# Mutating a nanobody against D-alanine--poly(phosphoribitol) ligase subunit 2

The target was bacterial D-alanine--poly(phosphoribitol) ligase subunit 2: MADLSAVITGFIRENFIAGRSDVSIDPDESLIESGIMDSTGVLELVEYLESTFDIKVEDEELVPENLETVNNIITFLRAKGVA

The starting nanobody, numbered sequentially along its chain, was: QVQLQESGGGLVQAGGSLRLSCAASERLDGGYVVGWFRQGPGKEREFAAAITWRRGSTYYADSVKGRFTISRDNDKNTVYLQMNSLKPDDTAVYYCAAERLFRSGNIYDPNGYRYWGQGTQVTVSS

The two are predicted to dock like this:
């Protein structure tokens, strides 16, 4: 089983905060309101999730409750069948 | 920063057809939704149709469903609204609008869109 938290946090750190390990990513904090990820970043995240986990994200699923926090993303992936 | 330009409006008899175009000034990435809204005389702007750039999902107001078809051409960065079986009640200024799907909150609400065209008049005579 992949550690989804580590995988998701790693992607966010590498792509939105230039790999900096000194920036804390609270898994329940909004990535949007914290300034870590913007609306364009959401698209990059979704493309990453689709390719990495071999899932399809529908347009109707592109909503904050699915993707705004690390824990939201993990819950969403599990609902899509990712262990 | 996105500029939108509508075209294709005009005068048409009831039962006729028109095709509206909405050209964007720059390439839209897959995060965008483009909607058509209309405002008749003395009325508020109301949703007509929308299409997402990512997967091409389409959405229609009940009043136009089956008569209007929204489509897009990614190479031309353009959205089309094919309007068939036009009625006098379809008379309005038609506006193209764009927003990111994740930000819009409600694709049916004109207040969810930041970028707007100038509008194109459609007049359907009886």
């Amino acid at each position: 089983m992949a550690d989804l938290s580590a995988v998701i946090t790693g992607f966010i750190r590498e792509n939105f905060i230039a790999g900096r390990s000194d920036v804390s990513i609270d898994p329940d904090e909004s990535l949007i309101e914290s300034g870590i990820m913007d609306s364009t970043g959401v698209l990059e995240l979704v493309e990453y999730l689709e390719s990495t986990f071999d899932i399809k994200v529908e347009d109707e699923e592109l909503v904050p409750e699915n993707l705004e926090t690390v824990n939201n993303i993990i819950t969403f992936l599990r609902a899509k069948g990712v262990a | 920063q996105v500029q939108l330009q509508e075209s294709g409006g005009g005068l048409v008899q009831a039962g006729g057809s028109l095709r509206l175009s909405c050209a964007a000034s720059e390439r839209l990435d897959g995060g965008y939704v483009v909607g058509w809204f209309r405002q008749g005389p003395g009325k508020e702007r109301e949703f007509a149709a929308a299409i997402t750039w990512r997967r091409g999902s389409t959405y229609y107001a009940d009043s136009v469903k089956g008569r209007f078809t929204i489509s897009r051409d990614n190479d031309k960065n353009t959205v089309y609204l094919q309007m068939n079986s036009l009625k006098p009640d379809d008379t309005a200024v038609y506006y193209c609008a764009a927003e990111r799907l994740f930000r819009s909150g409600n694709i049916y609400d004109p207040n969810g869109y930041r970028y707007w065209g100038q509008g194109t008049q459609v007049t359907v005579s009886s």

All structures and outcomes below were computed, and none was confirmed by experiment.

## 1. Aspartate 29 to asparagine, tyrosine 59 to glutamate

Given aspartate 29 to asparagine and tyrosine 59 to glutamate, the binder was predicted to bind far worse than the template, meaning the best design so far, here the starting nanobody. Asp29 in CDR1 had packed against the target's Leu43, and Tyr59 in CDR2 had hydrogen-bonded to the target's Glu60. The mutant could not be placed reliably, so its contacts were unknown, and this pair alone could not show which mutation was responsible.

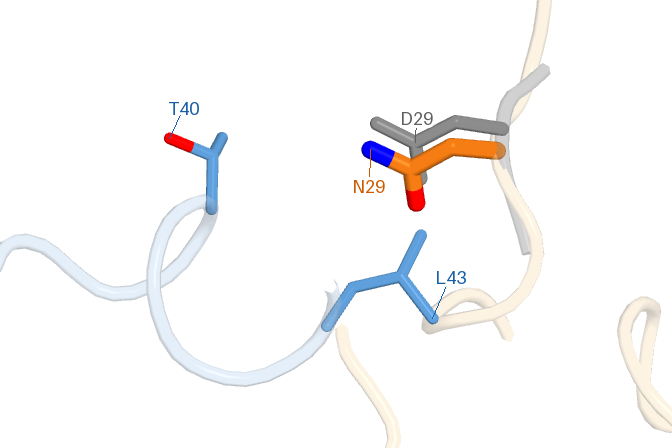
Aspartate 29 to asparagine near the target's Thr40 and Leu43, with the old side chain gray, the new one orange and target residues blue. Each close-up shows one of several predicted models, with close polar atoms joined by dashes; the description keeps to bonds found in a majority of the models.

## 2. Aspartate 29 to tyrosine

Aspartate 29 to tyrosine, set against the template, came out much weaker in predicted binding. Again no dependable pose emerged. Asp29's modest contact with the target's Leu43 did not explain so large a loss, though the aspartate may have helped shape CDR1. It was kept.

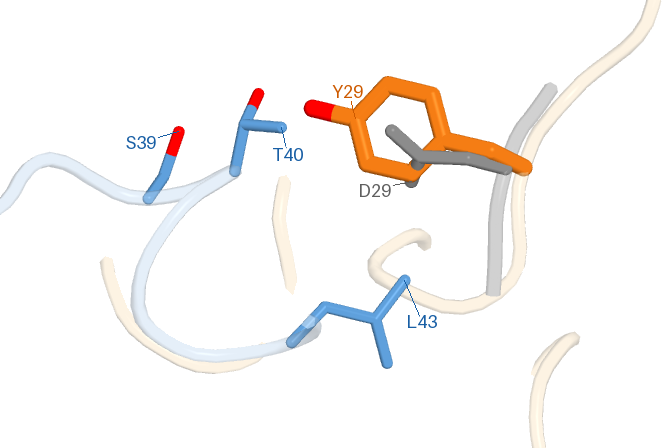
Aspartate 29 to tyrosine, with the target's Ser39, Thr40 and Leu43.

## 3. Tyrosine 59 to glutamate

Predicted binding by the tyrosine 59 to glutamate mutant trailed far behind the template's, and its position on the target was uncertain. The mutation replaced a hydrogen-bond donor to the target's Glu60 with a negative charge, which Glu60 and its neighbor Asp59 would probably repel. This change alone could have accounted for the first mutant's result.

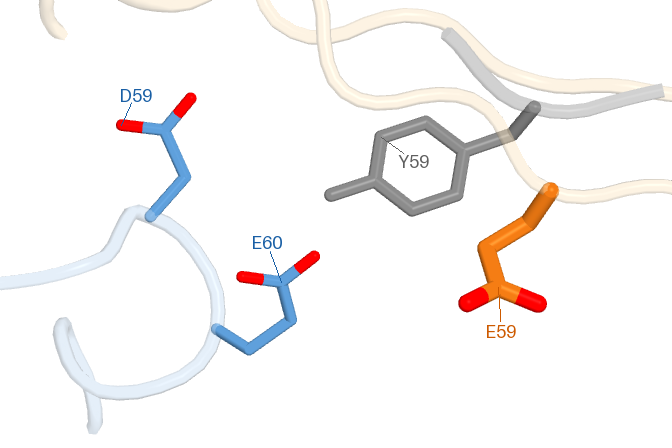
Tyrosine 59 to glutamate, with the target's Asp59 and Glu60.

## 4. Glycine 30 to valine, phenylalanine 102 to isoleucine

The mutant with glycine 30 to valine and phenylalanine 102 to isoleucine was a far weaker predicted binder than the template. Gly30 had only grazed the target's Leu43, whereas Phe102 in CDR3 had sat in a hydrophobic pocket formed by the target's Ile32, Val42, Val63, Pro64 and Leu67. No convincing complex formed. A shorter, branched side chain may have filled that pocket poorly, but valine could also have strained CDR1.

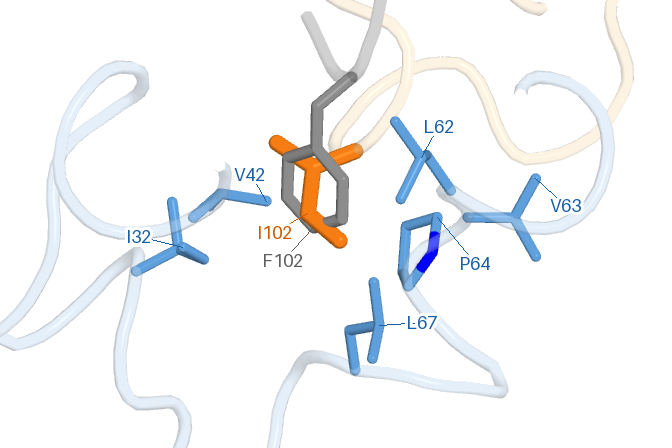
Phenylalanine 102 to isoleucine, with the target's Ile32, Val42, Leu62, Val63, Pro64 and Leu67.

## 5. Phenylalanine 102 to tyrosine, arginine 103 to tyrosine

With phenylalanine 102 to tyrosine and arginine 103 to tyrosine, the binder was expected to bind better, and this mutant became the template. Tyr102 kept most of the pocket contacts, traded the target's Ile32 for Leu62, and added hydrogen bonds to the backbone and side chain of Glu68. Tyrosine can offer both a ring for packing and a hydroxyl for a polar partner.

Arg103 had made no lasting contact, but Tyr103 rested on the target's Ser39, to which the binder's Arg100 now also hydrogen-bonded. Either tyrosine, or both, could have produced the gain.

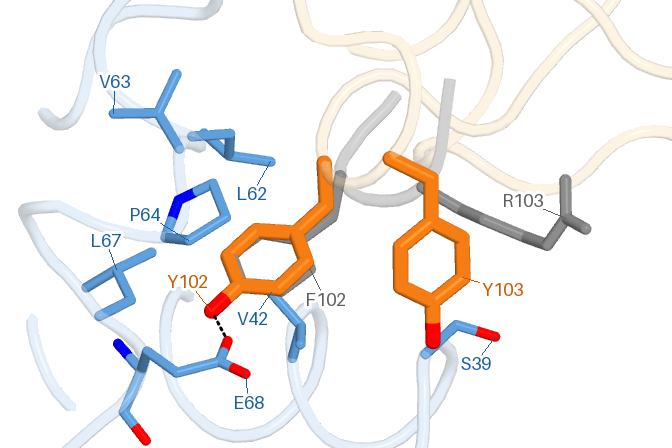
Phenylalanine 102 to tyrosine and arginine 103 to tyrosine, with target residues including Ser39, Val42, Pro64 and Glu68.

## 6. Serine 57 to histidine, leucine 101 to histidine

Serine 57 to histidine with leucine 101 to histidine was far weaker than the template in predicted binding. Both original residues had met the target's Asp59, Ser57 in CDR2 through a hydrogen bond and Leu101 in CDR3 through packing. The mutant had no trustworthy pose. The rigid, polar rings may have crowded this site, although neither was tested separately.

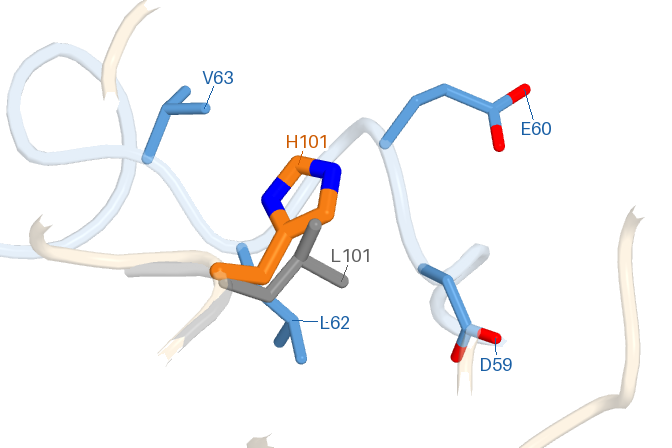
Leucine 101 to histidine, with the target's Asp59, Glu60, Leu62 and Val63.

## 7. Glycine 31 to arginine

Computed binding by the glycine 31 to arginine mutant resembled the template's, and the mutation was not adopted. Gly31 in CDR1 had merely brushed the target's Leu43. Arg31 packed on Leu43 and Ser39 and hydrogen-bonded to the serine, but the binder's Arg100 lost its own hydrogen bond and packing there. One arginine seemed simply to have displaced the other.

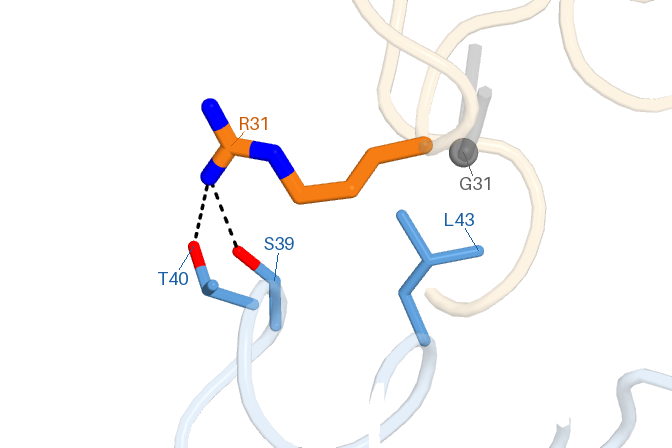
Glycine 31 to arginine, with the target's Ser39, Thr40 and Leu43.

## 8. Arginine 54 to valine, leucine 101 to arginine

The mutant carrying arginine 54 to valine and leucine 101 to arginine was modelled as a much weaker binder than the template. Arg54 in CDR2 had formed salt bridges with the target's Glu50 and Asp59, hydrogen-bonded to the Val57 backbone and packed on Leu62. Valine has neither the reach nor the charge for that role. Leu101's packing on the target's Asp59 was also at stake, and without a reliable pose the effects could not be separated.

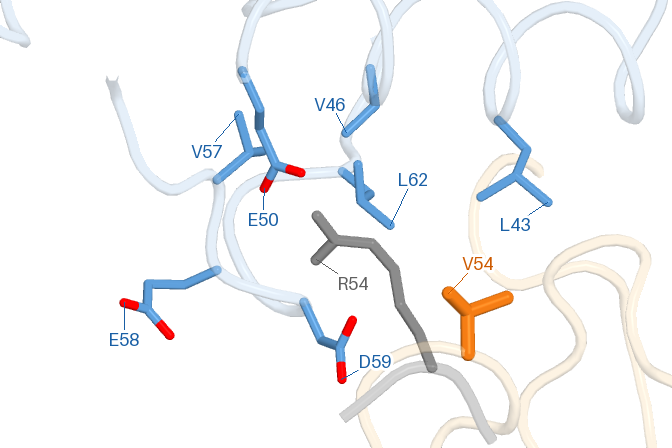
Arginine 54 to valine, with target residues including Glu50, Val57, Asp59 and Leu62.

## 9. Arginine 54 to glutamine

Given arginine 54 to glutamine alone, the binder was predicted to bind worse than the template. Gln54 lost the salt bridges and the backbone hydrogen bond, and lay against the target's Leu43 instead. The rest of CDR2 rearranged. The binder's Arg55 gained a salt bridge and Tyr59 a hydrogen bond to the target's Asp59, while Thr52 lost hold of it and Arg55 stopped packing on the target's Lys56. The new contacts apparently could not replace a positive charge between two carboxylates.

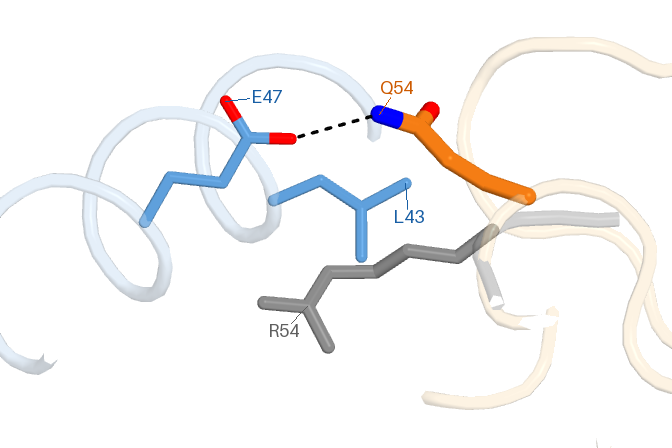
Arginine 54 to glutamine, with the old binder laid onto the new pose and the target's Leu43 and Glu47 drawn.

## 10. Arginine 54 to glutamine, tyrosine 103 to leucine

Arginine 54 to glutamine with tyrosine 103 to leucine was far weaker than the template in computed binding. The pair removed Arg54's charge and the ring that had rested on the target's Ser39, and no clear binding arrangement remained. Since glutamine alone had cost less on the same template, leucine at 103 probably added to the damage.

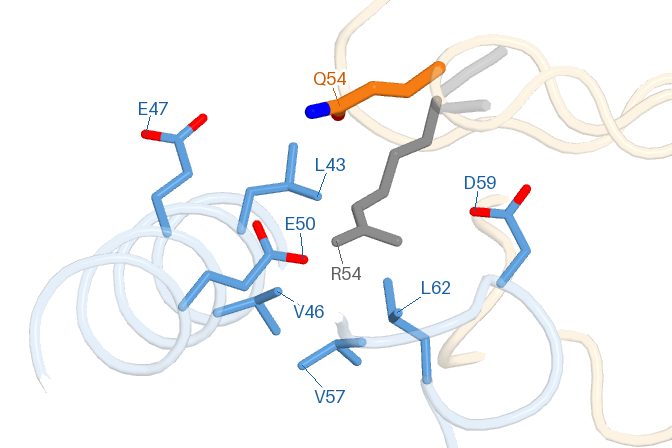
Arginine 54 to glutamine, with the mutant laid onto the earlier design's pose and target residues including Glu50, Val57, Asp59 and Leu62.

## 11. Glycine 30 to aspartate, arginine 100 to isoleucine

Predicted binding by the mutant with glycine 30 to aspartate and arginine 100 to isoleucine surpassed the template's, and both mutations were carried forward. Asp30, like the glycine, only skimmed the target's Leu43. Ile100 gave up arginine's hydrogen bond to the target's Ser39 and touched it only lightly, while the binder's Tyr103 gained a hydrogen bond to the Ser39 backbone. A smaller neighbor may have let the tyrosine settle, but the contacts did not reveal which mutation helped.

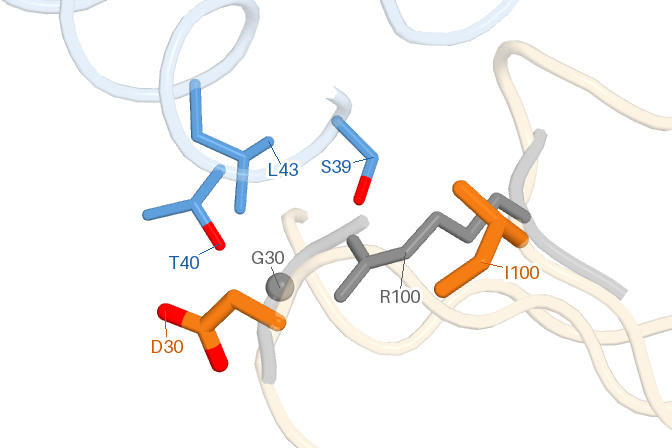
Arginine 100 to isoleucine and glycine 30 to aspartate, with the target's Ser39, Thr40 and Leu43.

## 12. Arginine 54 to isoleucine, tyrosine 59 to asparagine

The mutant with arginine 54 to isoleucine and tyrosine 59 to asparagine was a much weaker predicted binder than the template. Ile54 packed on the target's Leu43 and made none of arginine's polar contacts. Asn59 scarcely reached the target's Glu60, which tyrosine had both packed against and hydrogen-bonded to. The binder's Arg55 and Ser57 also stopped packing on the target's Asp59, and Tyr103 lost its bond to Ser39. Shortening both side chains seemed to loosen the interface beyond CDR2.

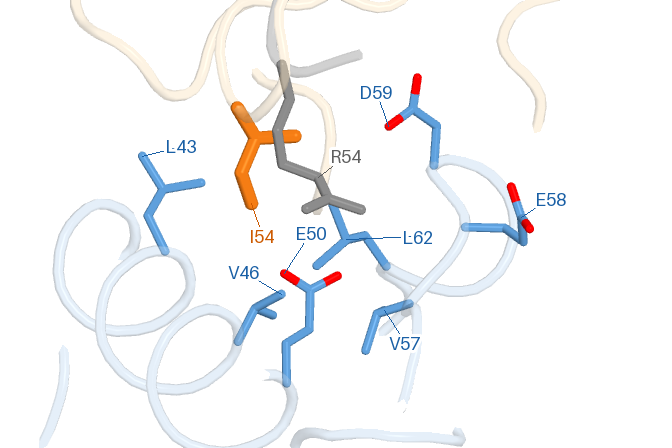
Arginine 54 to isoleucine, with target residues including Leu43, Glu50, Val57 and Asp59.

## 13. Tyrosine 103 to glutamine

With tyrosine 103 to glutamine, the binder was expected to bind worse than the template. Tyr103 had packed on the target's Ser39 and hydrogen-bonded to its backbone, whereas Gln103 made only glancing contact. Glutamine can also donate hydrogen bonds, so the broad, rigid ring was probably what made tyrosine suit this spot.

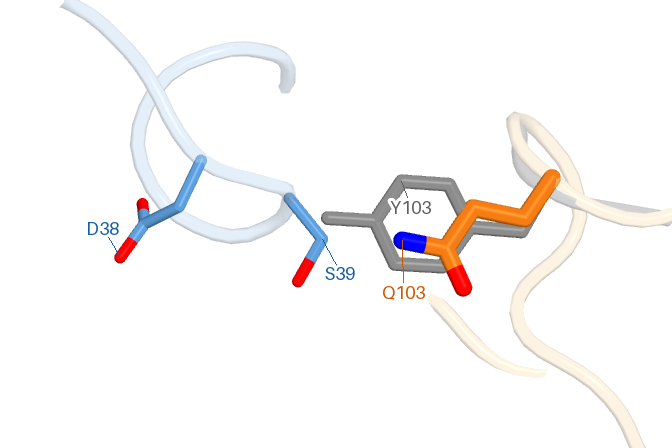
Tyrosine 103 to glutamine, with the target's Asp38 and Ser39.

## 14. Aspartate 30 to glutamate

Aspartate 30 to glutamate was about equivalent to the template in predicted binding, so aspartate stayed. Both side chains lay at the fringe of the target's Leu43. The extra methylene preserved the charge and found no new partner, consistent with a position at the edge of the interface.

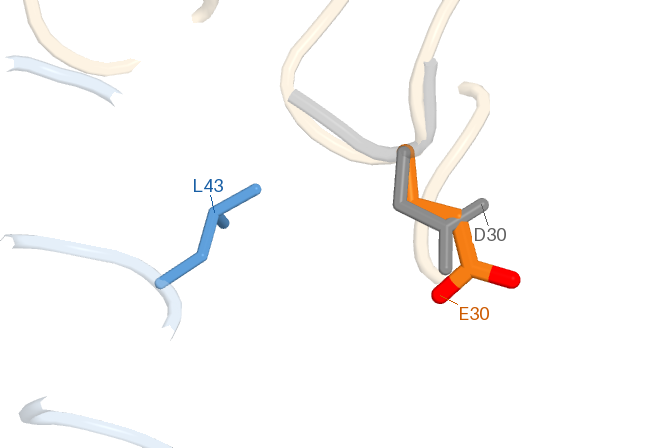
Aspartate 30 to glutamate, with the target's Leu43.

## 15. Aspartate 30 to glutamine, leucine 101 to aspartate

Modelled binding by the mutant with aspartate 30 to glutamine and leucine 101 to aspartate fell far short of the template's. Gln30 gained a hydrogen bond to the target's Thr40. However, Leu101 had packed on the target's Asp59 and Leu62, and Asp101 instead put a negative charge close to Asp59. The binder's Arg54 also lost its packing on Leu62. Repulsion and lost packing were the likeliest causes, though neither mutation was isolated.

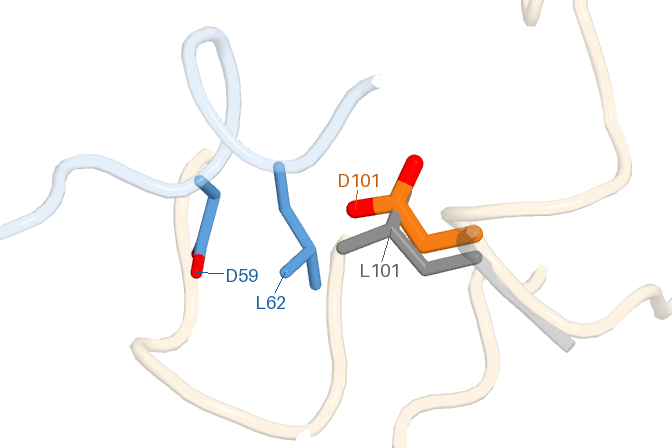
Leucine 101 to aspartate, with the target's Asp59 and Leu62.

## 16. Tyrosine 102 to leucine, tyrosine 103 to arginine

The mutant with tyrosine 102 to leucine and tyrosine 103 to arginine was a far weaker predicted binder than the template. Leu102 still touched the target's Ile32, Val42, Val63, Pro64 and Leu67, but lost Leu62 and the hydrogen bonds to Glu68. Arg103, as in the starting nanobody, found no stable partner, so the contacts with the target's Ser39 went too. The binder's Arg54 gained packing on the target's Asp59, but neither that nor the occupied pocket appeared to offset these losses.

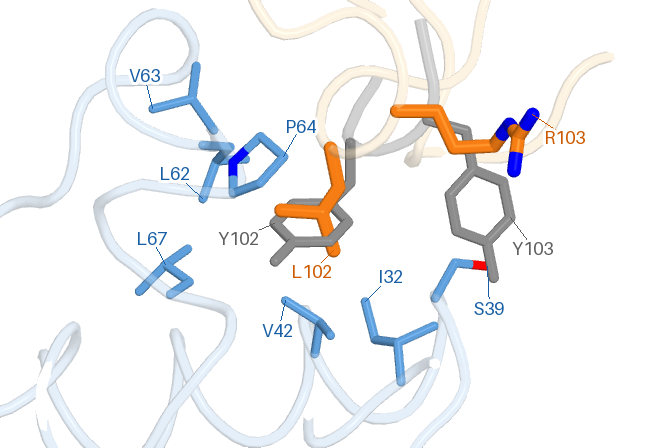
Tyrosine 102 to leucine and tyrosine 103 to arginine, with target residues including Ile32, Ser39, Val42, Pro64 and Leu67.

## 17. Glycine 31 to arginine

Given glycine 31 to arginine, the binder was predicted to bind better, and this mutant became the template. Where glycine had just grazed the target's Leu43, Arg31 packed on Leu43 and Ser39 and hydrogen-bonded to the serine, exactly as in mutant 7. This time no other contact was lost. The template now held Asp30 and Ile100, and the absence of a competing Arg100 plausibly turned an exchange into a gain. A mutation's value could evidently depend on its neighbors.

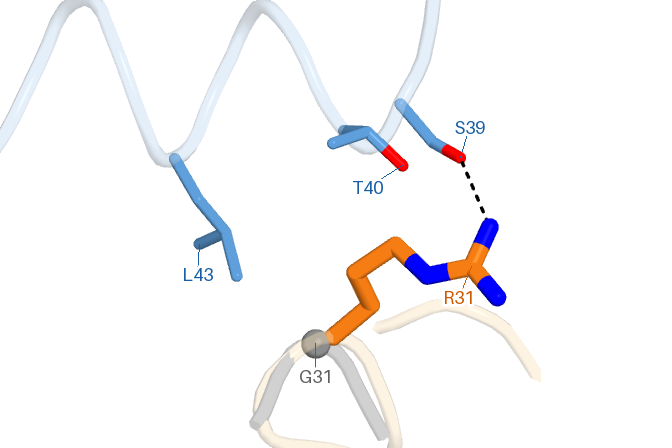
Glycine 31 to arginine, with the target's Ser39, Thr40 and Leu43.

## 18. Aspartate 30 to leucine, tyrosine 102 to arginine

Aspartate 30 to leucine with tyrosine 102 to arginine was much weaker than the template in predicted binding, and the mutant could not be positioned with confidence. Asp30 had hardly met the target's Leu43, while Tyr102 had filled the hydrophobic pocket and bonded to the target's Glu68. Burying a charge in that pocket would probably be costly even with a glutamate nearby, although leucine at 30 may have contributed.

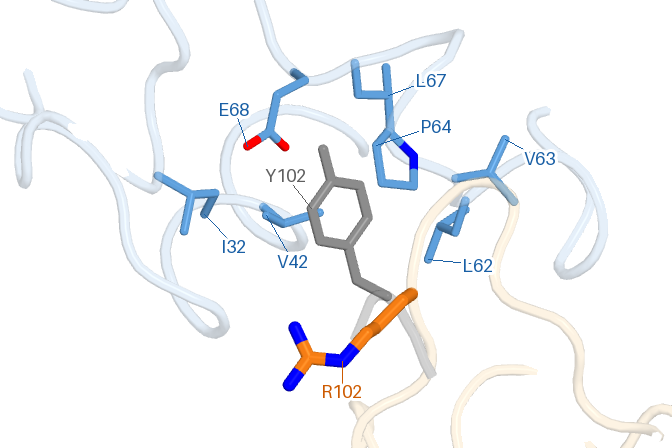
Tyrosine 102 to arginine, with the mutant laid onto the earlier design's pose and target residues including Ile32, Val42, Leu67 and Glu68.

## The resulting design

The best design was mutant 17: QVQLQESGGGLVQAGGSLRLSCAASERLDDRYVVGWFRQGPGKEREFAAAITWRRGSTYYADSVKGRFTISRDNDKNTVYLQMNSLKPDDTAVYYCAAEILYYSGNIYDPNGYRYWGQGTQVTVSS

It carried glycine 30 to aspartate, glycine 31 to arginine, arginine 100 to isoleucine, phenylalanine 102 to tyrosine and arginine 103 to tyrosine. It was predicted to bind far better than the starting nanobody, with a confidently modelled interface.

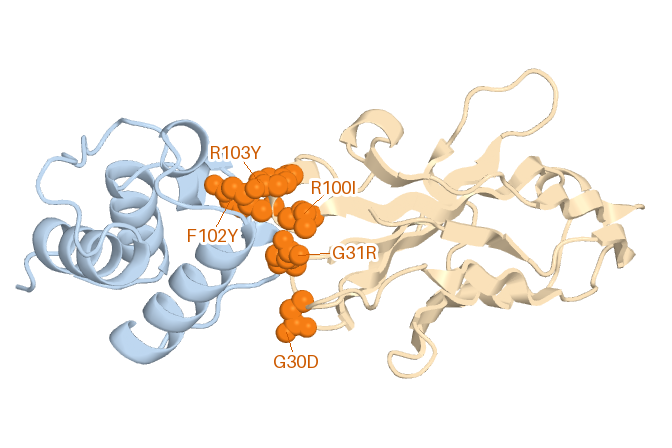
The whole final complex, with the target pale blue, the binder pale orange and side chains that differ from the start as orange spheres.

## What the target wants from a binder

Against the target's acidic patch, the predictions favored positive charge and hydrogen-bond donors. The binder's Arg54 bridged Glu50 and Asp59, and every mutant replacing it fared worse. Arg55 also paired with Glu50, and both arginines bonded to the target's Val57 backbone. The binder's Thr52 and Ser57 held the target's Asp59, its Tyr59 reached Glu60, and its nonpolar Leu101 covered Asp59 and Leu62.

In the target's pocket of Ile32, Val42, Leu62, Val63, Pro64 and Leu67, they favored an aromatic residue at binder position 102, with tyrosine also reaching Glu68. Around the target's Ser39 and Leu43, they favored Tyr103 and Arg31, the latter alongside Ile100 and Asp30. Position 30 accepted either acidic residue.

The predictions argued against negative charge at binder positions 59 and 101, removing the arginine at 54, a tyrosine in place of Asp29, and giving up the rings at 102 and 103, although the evidence at 101 and 102 came only from paired mutations. They also suggested little benefit from having two arginines compete for the target's Ser39.